# Substitutions in a minibinder for an FKBP-type isomerase

The binder covers an exposed strand edge, with neighbouring helices and loops, on an FKBP-type peptidyl-prolyl cis-trans isomerase from Flavobacteriaceae. All structures and binding effects here are computational predictions, with no experimental measurements behind them.

Target sequence: MTKVNDSTPFPKRGDIAFFDYEVKNMLNKIIYTKDENRPQQYYVDKQEMITGLQDGIKLMKKGETVTFLFPSHMAFGYHGDDKKIGSNQPLIYTVTLNDIKIDSTNTK

Starting binder, 72 residues: MDERYIVPYTRDGEFRTIEVIVKPDGTIDIRDSNPEEQEKLTAKYLTLVLDGKRYTPDSVLEMLLFLFDEFN

Co-folded model of the target and the binder:
């Protein structure tokens, strides 16, 4: 059986993930809207983001929307983000992966 | 369309996930990437069902907060 054509790859180190997201607290209250967050162009594992999002992106396929619940150690931890997110806050990220630009070294 | 919820976490130096799939008919599938944790999670979920708890897609967050100790 040949590889199924509609099987999209997961983002890998060096790929570029194009995604947007919104952030809520555990009371399901908006902290940052999708409009407040600019669409992201993320070089997988080559840019700093919260650990949960770095790992979570690699679990998504192009076109998916996934709701992530991050324990604080996968998010901003003790320090928070010096804005609206305080110390030791678990968070809800709703992430849409709009596109993946595959690095030539990851081409199959 | 299925709704997909993921809780990434680290335990004993190992990256793990809890995944919840909510199907259009309201069926909920709950998985932990670690087999032993999967057994515990399934048992806790069954106790909620047998206790008469009603779940809807809108209550997935509350269910996860109850089931996963890292949020408590």

The binder's first strand pairs with the target's backbone at T67 and L69, while its second strand and second helix cover nearby side chains. Each mutant is compared with the baseline, the best design so far.

## I6F and L65N

Is the I6F, L65N mutant a predicted improvement or regression in binding? A large regression. In the baseline, binder I6 nestles against target L59, V66 and F68, and binder L65 meets target M26. The mutant cannot be placed reliably. Phenylalanine may crowd the first site, or asparagine may be too polar for the second.

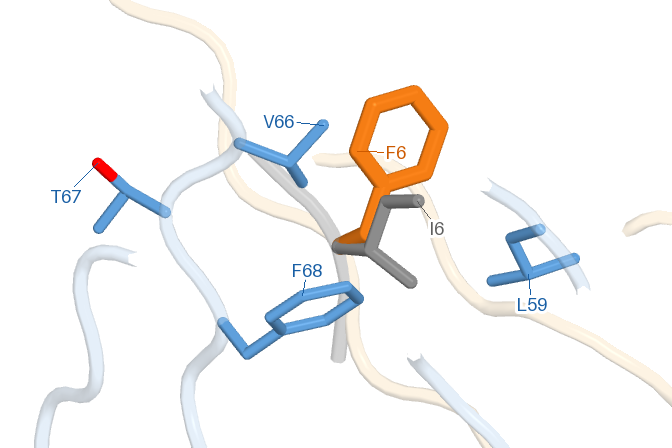
I6F beside target L59, V66, T67 and F68, with the old side chain gray, the new one orange and target residues blue. Dashes in these pictures mark polar contacts in a single prediction; the discussion ignores those that don't recur across predictions.

## E39R

Would you expect E39R to help the binder engage the target? No, predicted engagement seems unaffected, and the baseline stays. Neither side chain makes a lasting target contact from this position in the first helix, which probably explains why reversing the charge matters little.

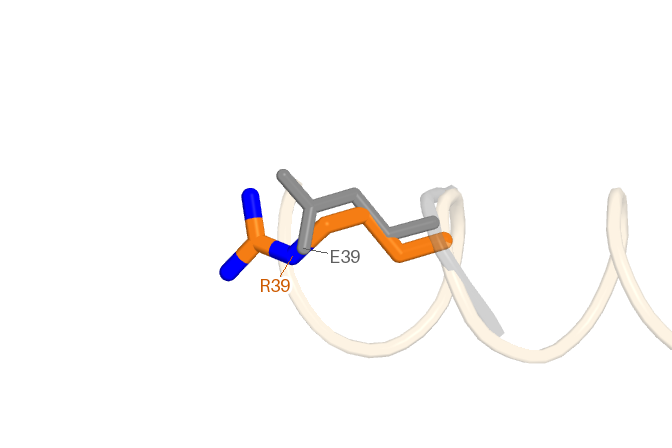
E39R, with no target residue near enough to draw.

## E36K and T42Y

Would E36K with T42Y hurt how the binder sticks? No, the pair is predicted to help, and both are carried into the new baseline. These first-helix positions have no steady hold on the target before or after, so their contacts do not explain the gain. Neither substitution can be credited alone.

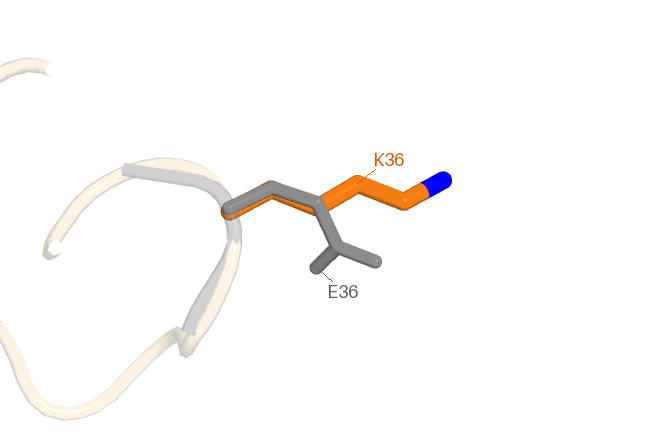
E36K, with no target residue within drawing range.

## V7M and F15Y

Do V7M and F15Y give better predicted affinity? No, about equal, so neither is kept. Methionine retains binder V7's contact with target L69. On the second strand, tyrosine keeps F15's contact with target D55 but loses M74. Binder P8 picks up M74, and binder F68 reaches target M26 and P90, perhaps compensating.

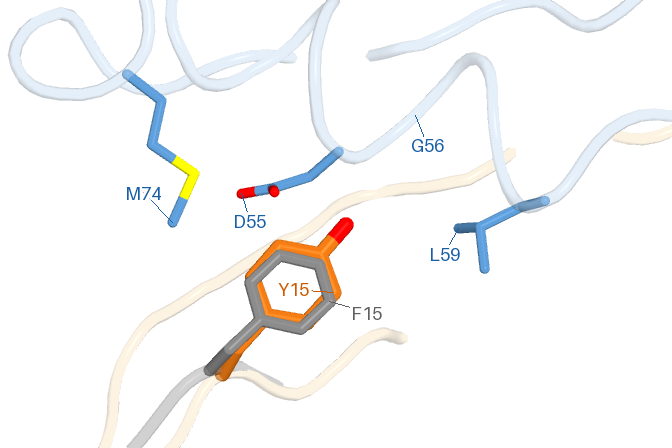
F15Y beside target D55, G56, L59 and M74.

## Y5Q and Y9L

Suppose someone swaps in Y5Q and Y9L: is that an upgrade? No, a large predicted downgrade. Binder Y5 lies against target T67, while binder Y9 only grazes target P71 and M74. Without these rings, no dependable binding arrangement emerges. They may support the first strand as well as touch the target.

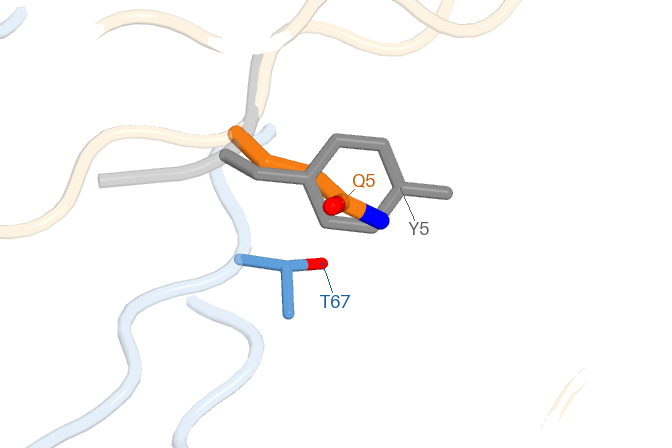
Y5Q beside target T67.

## D58K

Is D58K expected to enhance or reduce affinity? To reduce it sharply. Binder D58, in a loop, just brushes target N28, and lysine makes no steady contact. Elsewhere, binder R4 loses target V66, I6 loses L59 and L61 loses N28. Aspartate often stabilizes the start of a helix, so it may help position the binder's second helix.

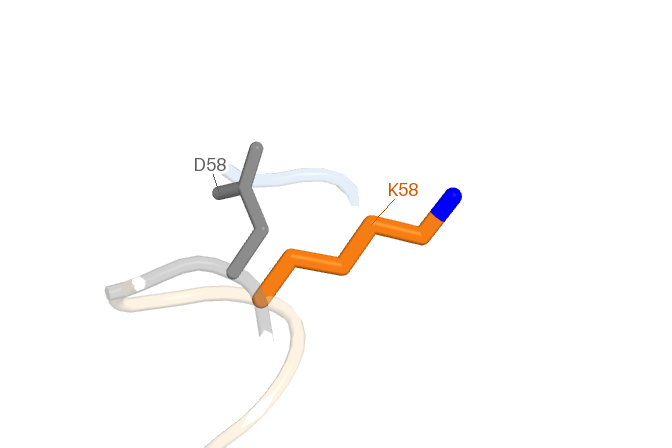
D58K, with the old binder overlaid on the new pose and no target residue close enough to draw.

## R4T and D58V

Does modelled binding improve or regress with R4T and D58V? It regresses greatly. Binder R4 forms a salt bridge with target E64, hydrogen-bonds to the backbones of L59 and T67, and rests on V66. Threonine, short and neutral, only skims T67, while the new valine grazes target M26 instead of N28.

Binder I6 and L61 again lose target L59 and N28, while binder F15 gains target L59 and L65 gains P71 and P90. Either substitution could be responsible.

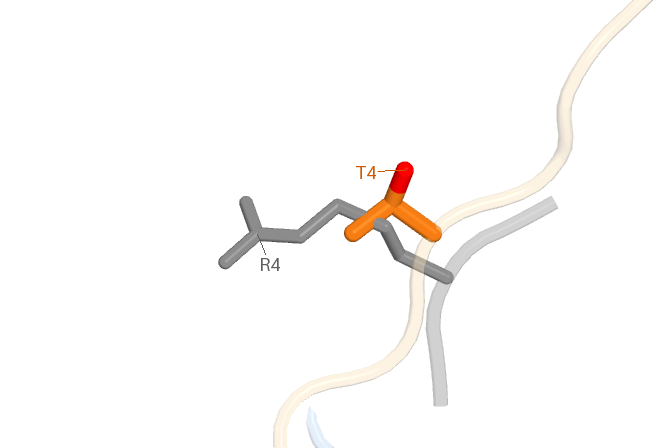
R4T, with the old binder overlaid on the new pose and no target residue in range.

## N72L

Would you expect N72L to help engagement? No, it is predicted to hinder it. The binder's last residue has no lasting target contact in either form, and binder L61 even gains target M26. The contacts leave this setback unexplained.

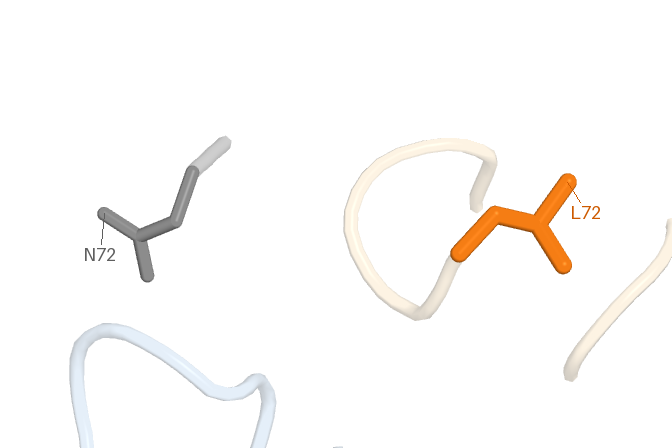
N72L, with the old binder superposed on the new pose and no target residue near enough to show.

## L64E

Would L64E hurt how the binder sticks? Yes, it is predicted to hurt badly. From the second helix, binder L64 presses against target L69, and with glutamate the binder finds no convincing placement. Burying a charge against leucine is costly, a likely reason for the loss.

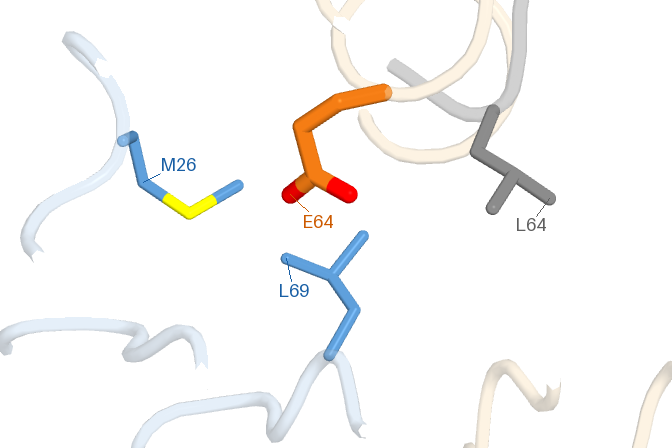
L64E near target M26 and L69, with the mutant overlaid on the earlier pose.

## R4Q

Does R4Q give better predicted affinity? No, far poorer. Glutamine only brushes target T67, giving up arginine's salt bridge to E64, its hydrogen bonds and its contact with V66. Binder I6 loses target L59, which binder F15 now touches, and binder L61 leaves target N28 and I92. This lone substitution suggests that polarity is insufficient without arginine's reach and charge.

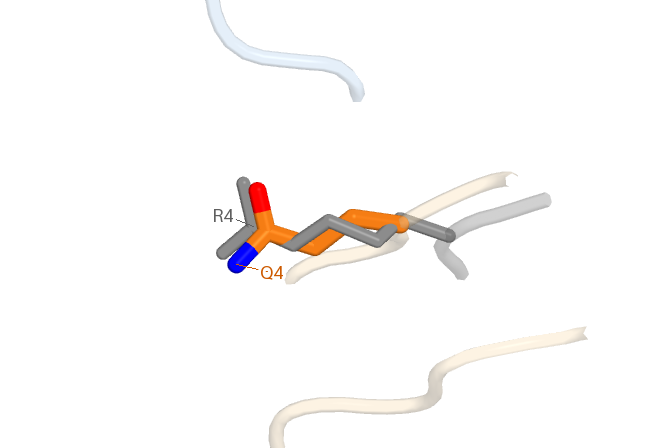
R4Q, with the old binder laid over the new pose and no target residue close enough to show.

## R4Y and F15L

Would swapping in R4Y and F15L be an upgrade? No, a steep predicted downgrade. Tyrosine merely grazes target T67, and leucine keeps target D55 but trades M74 for L59. The binder shifts: its P8 meets target D55 and G56, and its T10 hydrogen-bonds to D55, while I6 and L61 lose target L59 and N28. Losing arginine could account for this, though F15L may contribute.

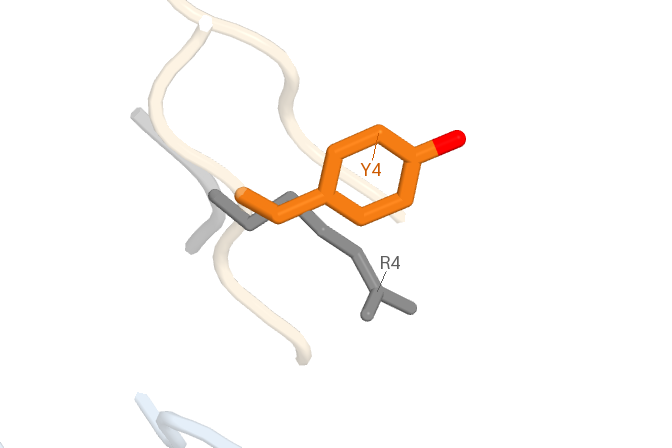
R4Y, with the old binder superposed on the new pose and no target residue in range.

## Y5Q and N72Y

Are Y5Q and N72Y expected to enhance or reduce affinity? To reduce it greatly. Binder Y5 lies on target T67 in the baseline, where N72 has no steady partner, but the mutant's placement is too uncertain to assign contacts. Both mutants carrying Y5Q behave this way, which casts suspicion on it without isolating it.

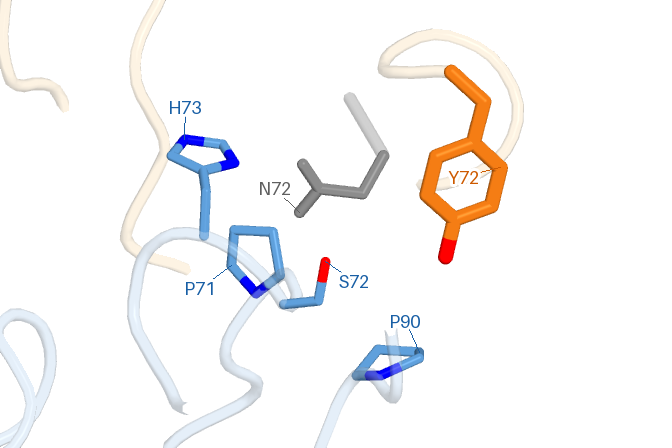
N72Y near target P71, S72, H73 and P90, with the mutant laid over the earlier pose.

## Y5H and N72S

Is Y5H with N72S a predicted improvement or regression in binding? A regression. Histidine keeps tyrosine's contact with target T67, and serine, like asparagine, has no lasting partner. The setback is milder than with the Y5Q mutants, so a ring at binder position 5 may help, although the accompanying substitutions differ.

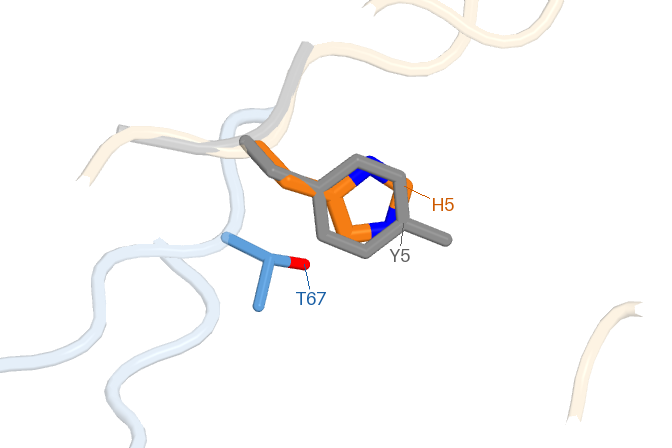
Y5H beside target T67.

## V7S and Y9H

Should V7S and Y9H help engagement? No, they are predicted to hinder it severely. Serine keeps binder V7's contact with target L69 and adds a hydrogen bond to its backbone. Histidine grazes target M74 but no longer P71, and binder F15 moves from target M74 to L59. The added bond may not repay the loss of nonpolar surface along the first strand.

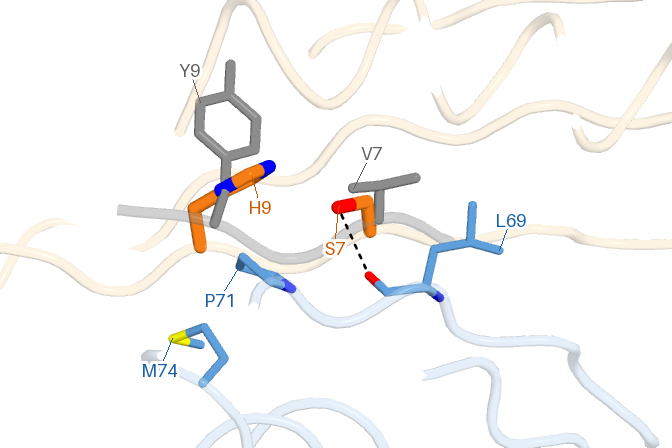
V7S and Y9H beside target L69, P71 and M74.

## F71L

Would F71L hurt how the binder sticks? No, it is predicted to help, and it joins the baseline. Binder F71, near the chain's end, touches the target in the starting design but has no steady contact in the baseline carrying E36K and T42Y. Leucine settles against target L69 and P71. Binder V7 also gains P71, although binder L65 loses target M26. The smaller hydrophobic side chain probably fits this patch more readily.

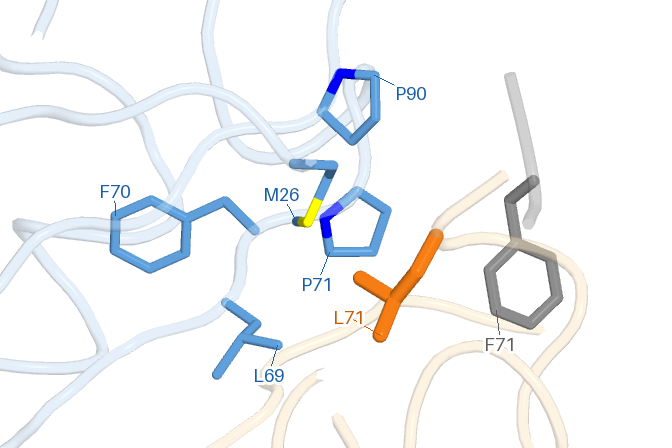
F71L near target M26, L69, F70, P71 and P90, with the old binder overlaid on the new pose.

## V7L and T10Y

Do V7L and T10Y give better predicted affinity? No, poorer, so neither is kept. Leucine retains binder V7's contact with target L69 but loses P71. Tyrosine exchanges binder T10's backbone hydrogen bond with target H73 for a hydrogen bond to D55 and contact with M74.

Binder P8 trades target F68 for M74, and binder L65 and F68 gain target M26. However, binder R4 loses its bond to target L59, and F15 loses M74. The bulkier pair may unsettle the first strand.

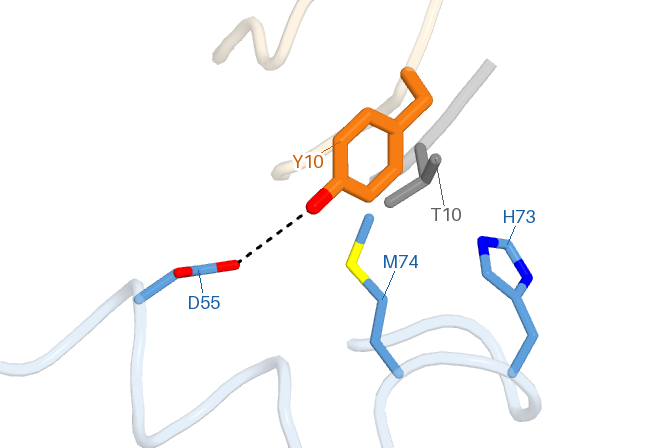
T10Y beside target D55, H73 and M74.

## What this target wants

The best design carries E36K, T42Y and F71L. It is predicted to bind far better than the start, with a confidently modelled interface.

Final sequence: MDERYIVPYTRDGEFRTIEVIVKPDGTIDIRDSNPKEQEKLYAKYLTLVLDGKRYTPDSVLEMLLFLFDELN

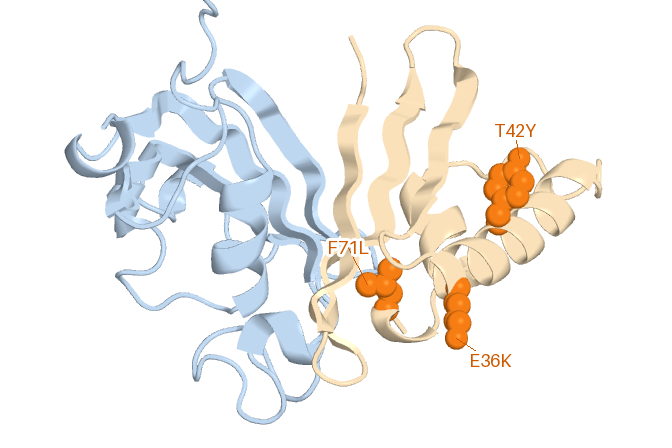
The final complex, with the target pale blue, the binder pale orange and side chains that differ from the start as orange spheres.

The predictions favor a binder strand paired with target T67 and L69, anchored by arginine at position 4 beside target E64. Along that strand they favor Y5 over target T67 and L69, I6 against L59, V66 and F68, and compact V7 and P8 along the target stretch from F68 to P71. Binder T10 bonds to target H73, and F15 covers D55 and M74. These preferences beyond R4 rest on paired substitutions or contacts alone.

They also favor leucines at binder positions 64 and 71 around target L69, with L61 against target N28 and I92. Binder D58, N72 and the K36 and Y42 pair appear worth keeping despite little or no direct contact. The predictions argue against replacing R4, putting a negative charge at binder position 64, or accepting new contacts at the expense of the first strand's fit.